# Side-chain changes in a nanobody designed against a 3-hydroxyacyl-CoA dehydrogenase NAD binding domain

The target was a 3-hydroxyacyl-CoA dehydrogenase NAD binding domain-containing protein from a marine sediment metagenome.

Target sequence: MQLADIKNISVIGAGTMGRGIGLTYAWGGYQVVLHDTSDTILNNAMSHVRDDLETVADGGLISPDGIGEILSRITMTTDLKRAVKEADFVTEAVIENIKMV

Starting nanobody, numbered sequentially along the chain: QVQLVESGGGSVQPGESLRLSCQASGRISSLDSVAWYRQAPGKQRELVARIFSGGGILYGDSAWGRFTISRDNTRNTVYLQMTSLNVEDTAVYYCNGQKRRRPRSLDTDDYWGRGTQVTVSS

Co-folded model of the target and the binder:
Amino acid sequence: MQLADIKNISVIGAGTMGRGIGLTYAWGGYQVVLHDTSDTILNNAMSHVRDDLETVADGGLISPDGIGEILSRITMTTDLKRAVKEADFVTEAVIENIKMV
Amino acid sequence: QVQLVESGGGSVQPGESLRLSCQASGRISSLDSVAWYRQAPGKQRELVARIFSGGGILYGDSAWGRFTISRDNTRNTVYLQMTSLNVEDTAVYYCNGQKRRRPRSLDTDDYWGRGTQVTVSS
């Protein structure tokens, strides 16, 4: 696999760092799957990404019309296997105290 | 108060497809997101997929690879296209809409439809 063949990126963890990483890749034109174990965290992450893009558009760095295109590149799931199934590259953005059950 | 109405449910055989529709009493584009949930008998209600205004999709565990959520603002409708249905997909399917209580707030009001039955049996 050459670097030019990377198109699908999975980000594991949708906290502050993970959603920022996902936004950066989606803005760069990659298809992004953002994963977290919590539907609530994923829902909030999408809202934050949209707000960040609106701020960037207000600052003139992108057209407001480009927000939808960037957001369309982001898909989210709670299922880790599906999150990584089609990935060309996987990055972990989780800094957590893992609580083992 | 927003009212949501589902349609397109029915009985099908395994391997077949259905498309569910959700319409709002107002403009569906005024909602910040619209989702499909489902509840099978004896199970908890689960997210199938959510589509956000402006784009972006959250797929639940049951939908990835087989179901597609989409929005058509011209028809004022959110669809769930279901393919490769199996008996485990038998459930009541509910439309859910979320609207932010204030701009840029994470707090939302939630609106639910009454559901449409999907039955998959051989």
């Amino acid at each position: 696999m050459q670097l030019a063949d990377i198109k699908n990126i999975s980000v594991i963890g949708a906290g502050t760092m993970g959603r920022g990483i996902g936004l950066t890749y989606a803005w760069g034109g990659y298809q992004v799957v953002l994963h977290d174990t919590s539907d609530t965290i994923l829902n909030n992450a999408m809202s934050h990404v949209r707000d960040d893009l609106e701020t960037v558009a207000d600052g003139g760095l992108i057209s407001p019309d480009g927000i939808g295109e960037i957001l369309s590149r982001i898909t989210m799931t709670t299922d880790l296997k599906r999150a990584v199934k089609e990935a060309d590259f996987v990055t972990e953005a989780v800094i957590e105290n893992i609580k083992m059950v | 108060q927003v009212q949501l109405v589902e349609s397109g449910g029915g009985s099908v055989q395994p391997g077949e497809s259905l498309r569910l529709s959700c319409q709002a009493s107002g403009r569906i584009s005024s909602l910040d997101s619209v989702a499909w949930y489902r509840q099978a008998p004896g199970k908890q209600r689960e997210l199938v997929a959510r589509i956000f205004s402006g784009g972006g999709i959250l797929y639940g565990d049951s939908a990835w690879g087989r179901f597609t959520i989409s929005r058509d603002n011209t028809r004022n409708t959110v669809y769930l296209q279901m393919t490769s249905l199996n008996v485990e997909d038998t459930a009541v399917y509910y439309c859910n809409g979320q609207k932010r209580r204030r701009p840029r707030s994470l707090d939302t009001d939630d609106y639910w439809g009454r559901g449409t039955q999907v039955t998959v049996s051989s």

All structures and binding outcomes reported here were computed, and none was measured.

Variant 1. Changing Phe52 to Thr in the binder's CDR2 was predicted to hurt binding compared with the starting design, which served as the first reference. The phenylalanine ring had rested against target Asn43, Met46 and Met76, whereas the variant could not be placed reliably on the target. Threonine is short and partly polar, and probably could not cover this methionine-rich patch.

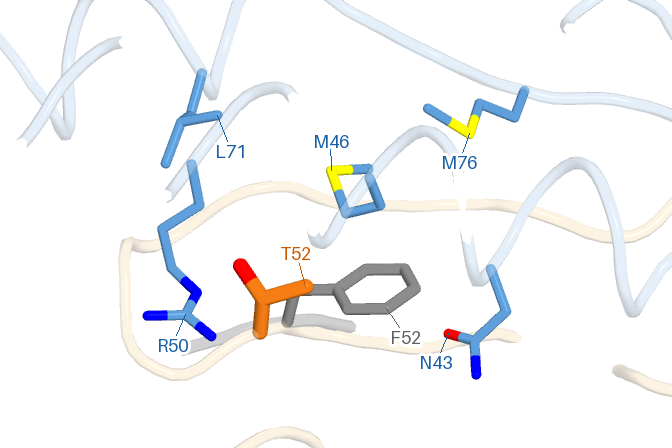
Binder Phe52 to Thr near target Asn43, Met46, Arg50, Leu71 and Met76, with the old side chain in gray, the new one in orange and target residues in blue. Only one of the repeated predictions is pictured each time, with dashes for its possible hydrogen bonds; the text follows the consensus of the predictions, so the two can differ.

Variant 2. Binding was evaluated for Asp32 to Gly in CDR1, and the prediction was poorer than for the reference. The aspartate had formed a salt bridge with Arg50 on a target helix. Glycine removed that charge and would also make the loop more flexible. Either effect could explain why no dependable complex was obtained.

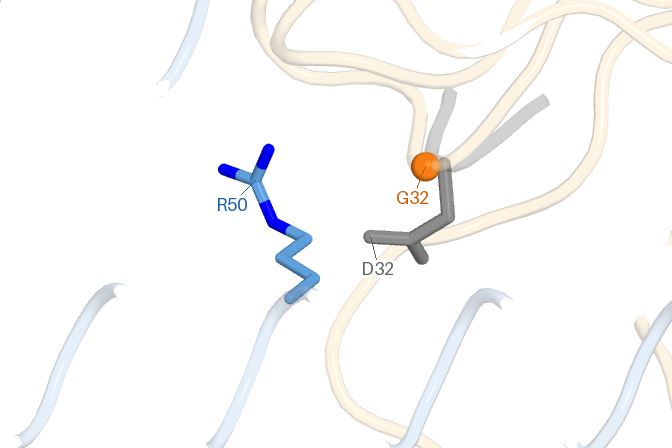
Binder Asp32 to Gly, with target Arg50.

Variant 3. Asp32 to Gln, combined with Leu58 to Phe in CDR2, was harmful to predicted binding. The binding mode became uncertain. Glutamine could not reproduce the charge pairing with target Arg50, and phenylalanine put a rigid ring where leucine had fitted against target Leu42 and Met76. Variant 2 suggested that losing the aspartate could be enough, so the effect of the ring remained unknown.

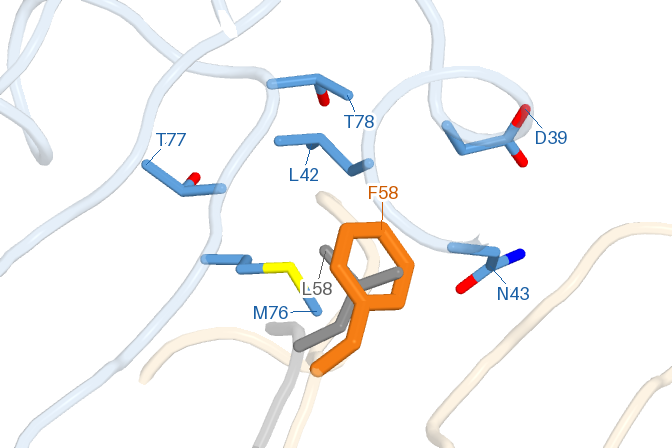
Binder Leu58 to Phe, with target Asp39, Leu42, Asn43, Met76, Thr77 and Thr78.

Variant 4. Arg100 to Trp in CDR3 gave a predicted binder about equivalent to the reference, and was not kept. The arginine had paired with target Asp51 but also lay near the like charge of target Arg50. Tryptophan instead lay against target Ser47 and Arg50. Binder Arg104 took up a salt bridge with Asp51 and contact with His48 while losing its hydrogen bond to Thr55, and binder Gly56 lost a backbone bond to target Leu71. These gains and losses may have cancelled.

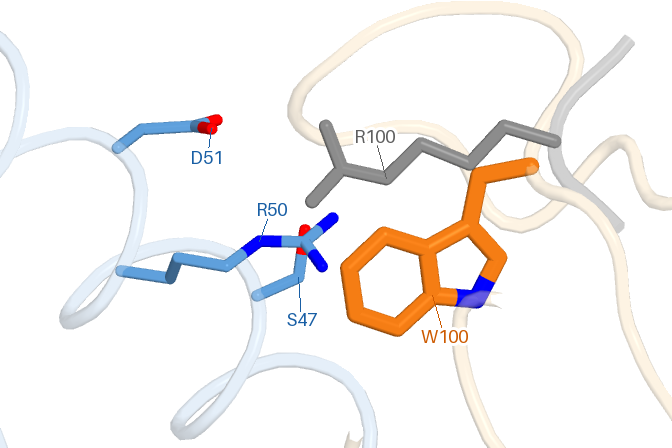
Binder Arg100 to Trp, with target Ser47, Arg50 and Asp51.

Variant 5. For Leu106 to Ile in CDR3, the computed result was a loss relative to the reference. The leucine had touched target Asn44, and the isoleucine variant had no well-defined position on the target. Isoleucine is similarly hydrophobic but branches closer to the backbone, which may have disturbed the loop. The contacts themselves did not explain the loss.

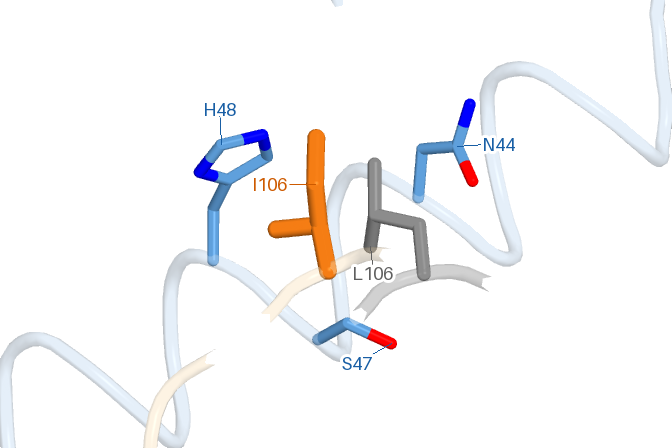
Binder Leu106 to Ile, with target Asn44, Ser47 and His48.

Variant 6. Phe52 to Trp seemed, in the model, to help binding, and this variant became the reference. The larger ring kept the contacts with target Asn43, Met46 and Met76 and also reached Arg50. Binder Leu47 met target Asp39, and the backbone of binder Tyr59 bonded to target Thr77. In CDR3, Arg100 switched its salt bridge from target Asp51 to Glu54, and Leu106 left Asn44. Together with the threonine result, this suggested that position 52 benefited from a broad aromatic surface.

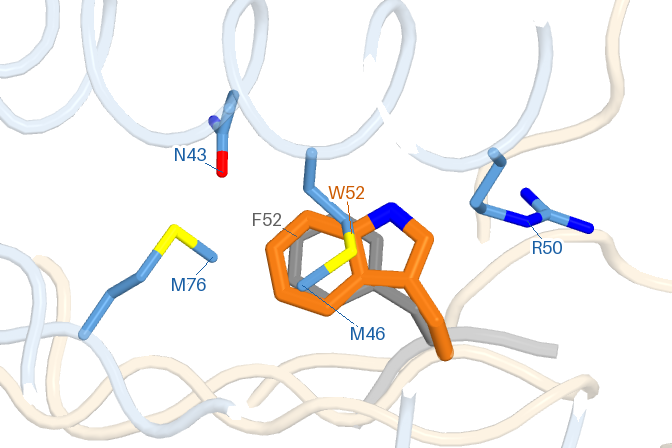
Binder Phe52 to Trp, with target Asn43, Met46, Arg50 and Met76.

Variant 7. Ser30 to Asn in CDR1 neither helped nor hurt predicted binding appreciably, and the reference was retained. Neither residue made a lasting contact with the target, consistent with a tolerant position outside the interface.

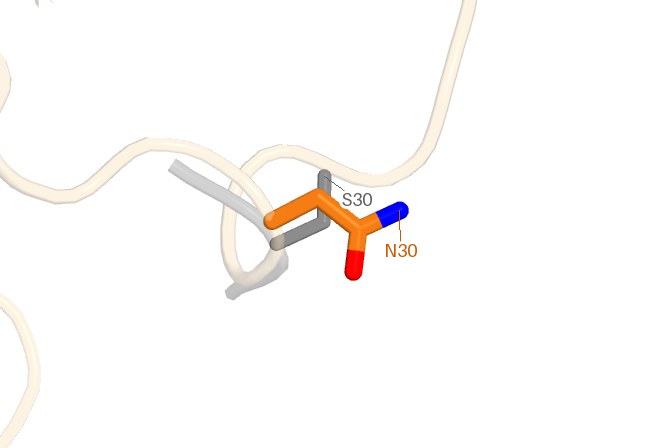
Binder Ser30 to Asn, with no target residue close enough to be drawn.

Variant 8. Ser53 to Val together with Gly54 to Phe, both in CDR2, was beneficial for predicted binding, and both changes were carried forward. Valine, like serine, only grazed target Arg50. Gly54 had made marginal contact with target Gly68 and Leu71, whereas the phenylalanine settled against Met46, Arg50 and Leu71. Binder Trp52 gave up its contact with Arg50, while binder Arg104 bonded to the backbone of target Asp51 and Leu106 moved against the same residue. Covering nonpolar surface with the new ring was a plausible source of the gain, although neither change was tested alone.

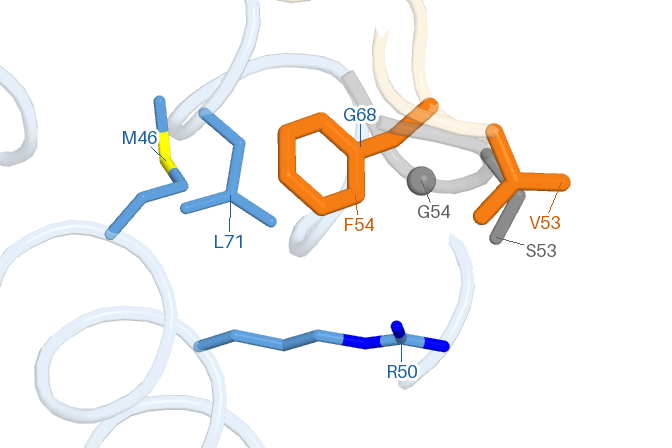
Binder Gly54 to Phe and Ser53 to Val, with target Met46, Arg50, Gly68 and Leu71.

Variant 9. Gly56 to Pro and Leu58 to Pro in CDR2, with Arg104 to Phe in CDR3, made the nanobody a far poorer predicted binder than the reference. No reliable arrangement of the complex emerged. Gly56 had lain lightly against target Ile74, and Leu58 against Leu42 and Met76. Proline restricts the backbone and lacks an amide hydrogen, so it could have distorted this segment, which paired with a target strand. Phenylalanine also could not replace the salt bridges from Arg104 to target Asp51, Glu54 and Asp58. The separate effects were not resolved.

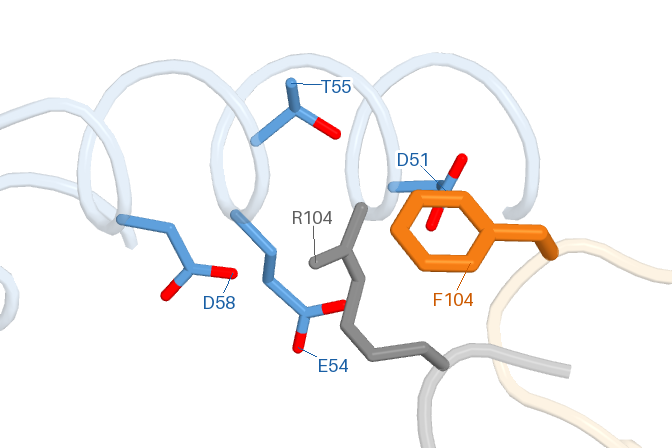
Binder Arg104 to Phe, laid onto the earlier design's pose, with target Asp51, Glu54, Thr55 and Asp58.

Variant 10. Combining Phe54 to Thr and Ile57 to Val in CDR2 with Leu106 to Pro gave a large predicted loss, and the model could not settle on a binding mode. Threonine removed the ring that had covered target Met46, Arg50 and Leu71. Proline replaced a leucine now lying against target Ser47, His48 and Asp51. Ile57 had bonded to target Met76 through its backbone, which valine could in principle also do. No single change could be assigned the loss.

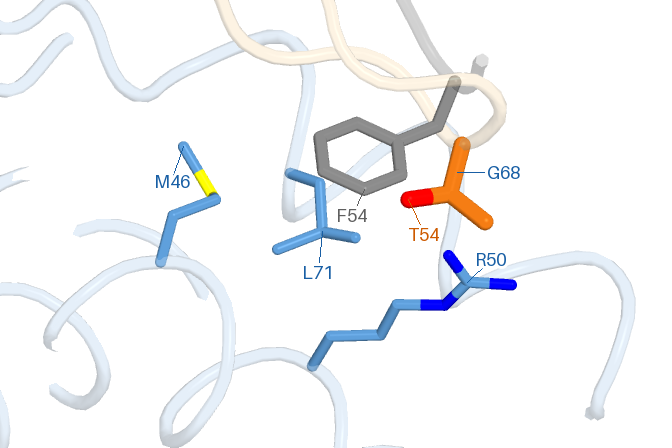
Binder Phe54 to Thr, with target Met46, Arg50, Gly68 and Leu71.

Variant 11. Gly56 to Ser was predicted to help binding greatly, and the variant became the reference. Glycine had only brushed target Ile74, whereas serine hydrogen-bonded to the backbone of Leu71 and Ile74, where a target helix gives way to a strand. Binder framework residue Trp64 also gained contact with target Asp79. A small polar side chain appeared to suit this site, probably because it could satisfy backbone groups without crowding them.

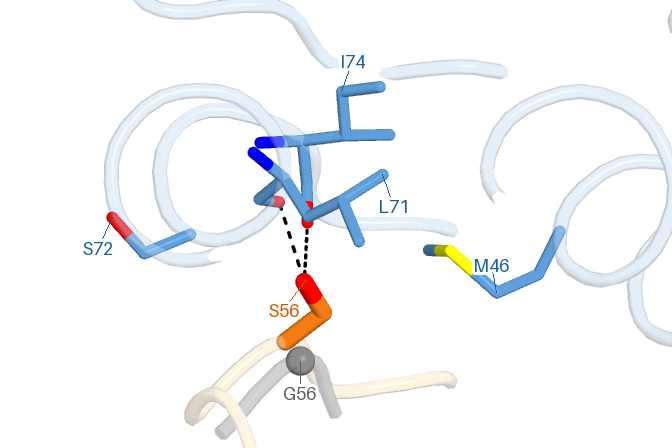
Binder Gly56 to Ser, with target Met46, Leu71, Ser72 and Ile74.

Variant 12. Phe54 to Tyr, Leu58 to Tyr and Leu106 to Asn were evaluated together and hurt predicted binding severely. Tyr54 gained a hydrogen bond to target Glu54 and contact with Ile67, but left Met46. Tyr58 touched the same target residues as the leucine had: Asp39, Leu42, Met76 and Thr77. Asn106 kept only a slight contact with Ser47, where leucine had covered Ser47, His48 and Asp51. Binder Asp32 lost its salt bridge, Ser56 its bond to target Ile74, and Tyr59 a backbone bond to target Thr78. The added polar groups may have shifted the interface, at a cost that the new contacts did not repay.

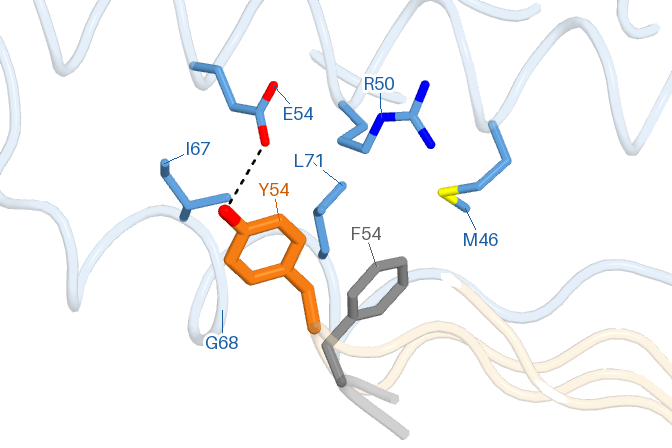
Binder Phe54 to Tyr, with target Met46, Arg50, Glu54, Ile67, Gly68 and Leu71.

Variant 13. Ser56 to Lys was very harmful to predicted binding. Lysine still bonded to the backbone of target Leu71 and Ile74, and binder Asp61 and Arg100 gained salt bridges with target Arg82 and Asp51, respectively. However, binder Asp32 lost its pairing with target Arg50, Phe54 left target Gly68, and Ile57 lost its backbone bond to target Met76. The long, charged side chain probably fitted poorly and displaced its neighbors. Keeping the local hydrogen bonds was not sufficient.

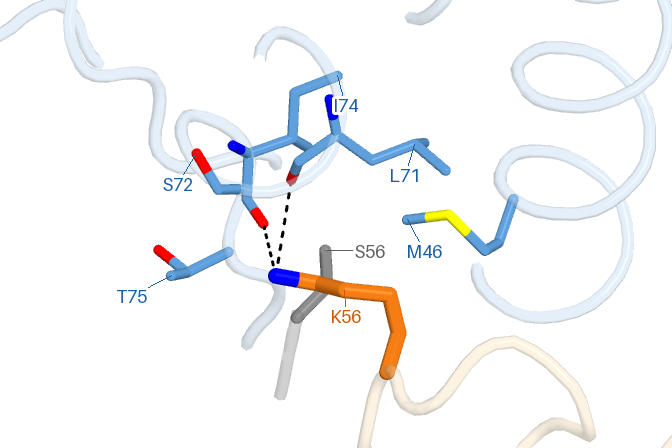
Binder Ser56 to Lys, with target Met46, Leu71, Ser72, Ile74 and Thr75.

Variant 14. Phe54 to Val with Arg104 to Leu produced a much poorer predicted binder than the reference, with no trustworthy placement on the target. Valine was probably too small to span the surface that phenylalanine had covered at target Met46, Arg50, Gly68 and Leu71. Leucine offered no charge to the acidic residues that Arg104 had engaged. Either change could have accounted for the result.

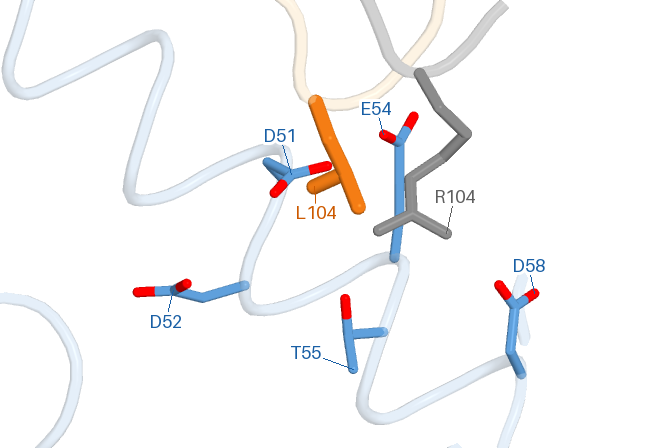
Binder Arg104 to Leu, laid onto the earlier design's pose, with target Asp51, Asp52, Glu54, Thr55 and Asp58.

Variant 15. For Ser30 to Asn, Ser56 to Asn and Arg101 to Val in CDR3, the computed result was a gain, and all three changes entered the reference. Asn56 kept the bonds to the backbone of target Leu71 and Ile74 and added contact with Met46. Positions 30 and 101 had no persistent target contact before or after. The gain came even though binder Ile57 and Tyr59 lost backbone bonds to target Met76, and Tyr59 to Thr77. Asn56 was a plausible contributor, since Asn30 had made little difference earlier, but an indirect effect of Val101 could not be excluded.

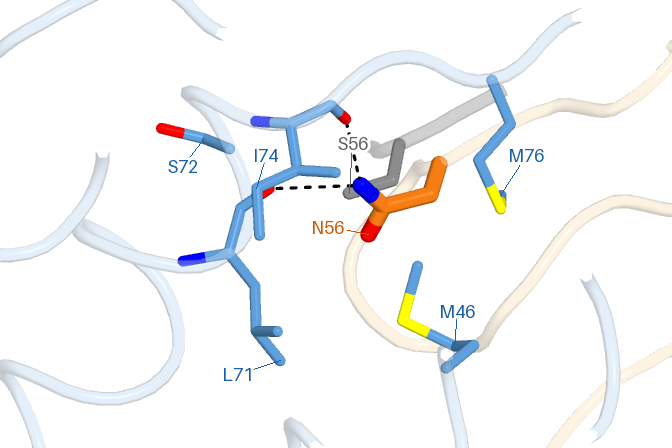
Binder Ser56 to Asn, with target Met46, Leu71, Ser72, Ile74 and Met76.

Variant 16. Arg104 to Leu, made alone, was predicted to hurt binding badly. The arginine had formed salt bridges with target Asp51, Glu54 and Asp58, and hydrogen bonds with Thr55 and the Asp51 backbone. Leucine retained only a contact with Glu54, and binder Leu106 also came away from Asp51. This single change indicated that hydrophobic bulk could not replace a positive charge on the acidic face of this helix.

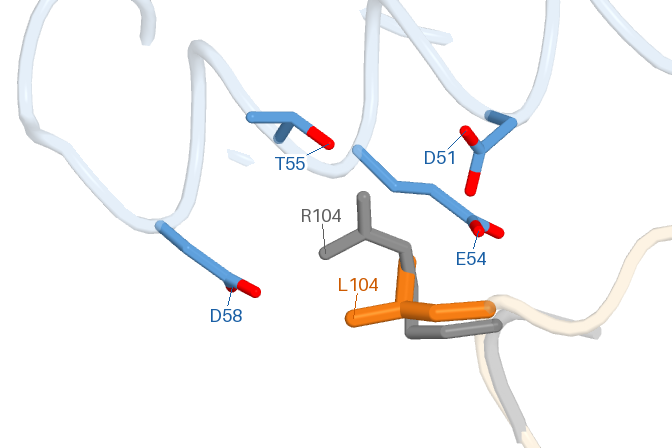
Binder Arg104 to Leu, with target Asp51, Glu54, Thr55 and Asp58.

Variant 17. Leu58 to Lys sharply reduced predicted binding, and the docking of the variant was uncertain. The leucine had sat among target Asp39, Leu42, Met76 and Thr77. Although Asp39 offered a possible partner for lysine, placing a charge against Leu42 and Met76 probably cost more than such a pairing could return.

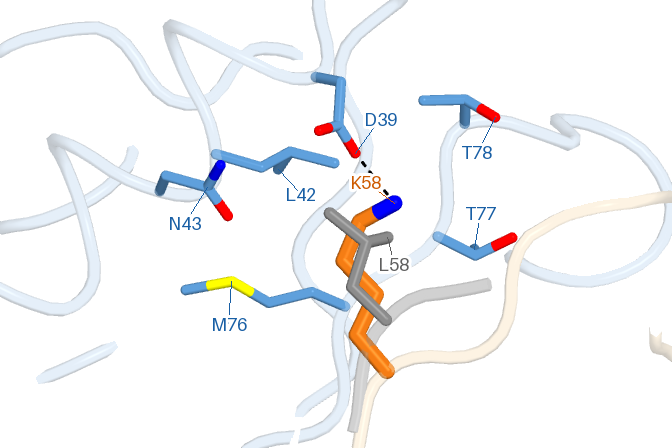
Binder Leu58 to Lys, with target Asp39, Leu42, Asn43, Met76, Thr77 and Thr78.

Variant 18. Phe54 to Met with Leu58 to His was strongly detrimental in the prediction. Methionine kept contact with target Ile67 and Leu71 but not with Arg50 or Gly68. Histidine kept Leu42 and Met76 but not Asp39 or Thr77. Binder Asn56 also lost its bond to the Ile74 backbone. New contacts elsewhere, including one from the binder's own Arg50 to target Asn43, did not compensate. Both replacements appeared to fill their sites less completely, though their effects were not separated.

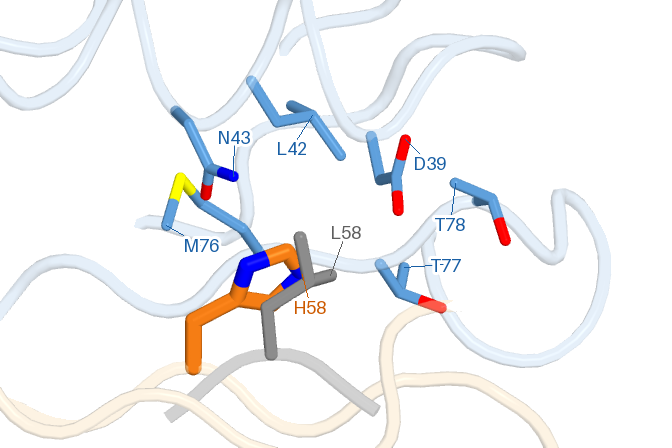
Binder Leu58 to His, with target Asp39, Leu42, Asn43, Met76, Thr77 and Thr78.

Variant 19. Arg104 to Thr made the nanobody a far weaker predicted binder than the reference. Threonine only skimmed target Asp51 and reproduced none of the arginine's salt bridges or hydrogen bonds. A new contact between binder Arg50 and target Asn43 did not offset this. Since both a polar and a nonpolar replacement had fared poorly, the site probably depended on arginine's charge and reach.

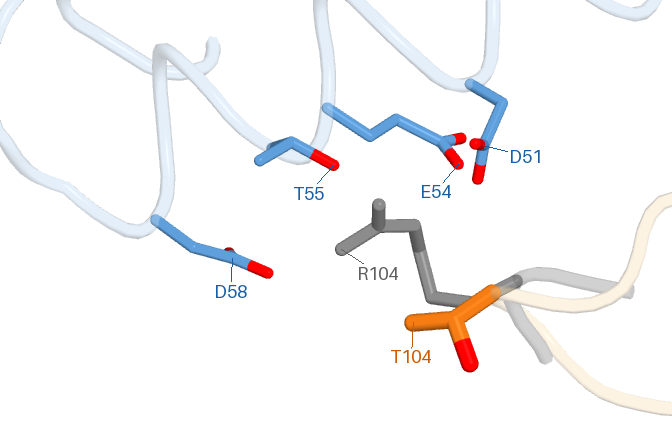
Binder Arg104 to Thr, with target Asp51, Glu54, Thr55 and Asp58.

The best design overall was variant 15, which had a confidently modelled interface and far better predicted binding than the start. It differed from the start by Ser30 to Asn, Phe52 to Trp, Ser53 to Val, Gly54 to Phe, Gly56 to Asn and Arg101 to Val.

Final sequence: QVQLVESGGGSVQPGESLRLSCQASGRISNLDSVAWYRQAPGKQRELVARIWVFGNILYGDSAWGRFTISRDNTRNTVYLQMTSLNVEDTAVYYCNGQKRVRPRSLDTDDYWGRGTQVTVSS

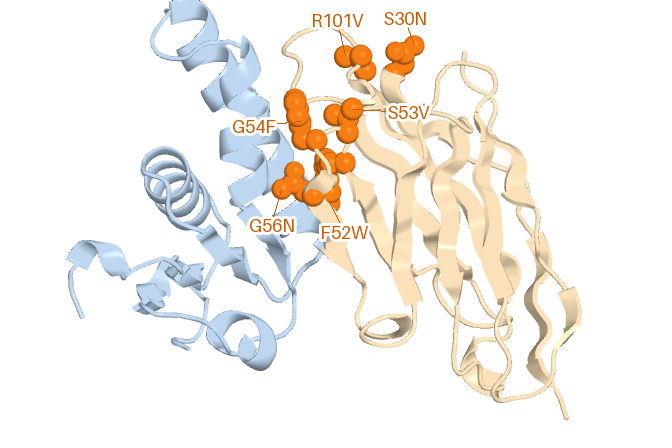
The whole final complex, with the target in pale blue, the binder in pale orange and the side chains that differ from the start as orange spheres.

For this target, the predictions favored a CDR2 that covered the nonpolar surface around target Leu42, Met46, Leu71 and Met76. This meant a large aromatic residue at binder position 52, with tryptophan preferred, along with phenylalanine at 54 and leucine at 58. The support for Phe54 came only from combined changes. Position 56 did best with a small, neutral hydrogen-bonding residue, serine or asparagine, facing the backbone of target Leu71 and Ile74.

On the target's charged helix, the predictions favored binder Asp32 opposite Arg50, binder Arg104 opposite Asp51, Glu54 and Asp58, and leucine at binder position 106. Position 30 tolerated asparagine and position 100 tolerated tryptophan. The changes to avoid were removing the charge at 32 or 104, shrinking the ring at 52, placing lysine at 56 or 58, and substituting even isoleucine at 106. Prolines at the interface and replacements of Phe54 were also disfavored, though only in combination with other changes.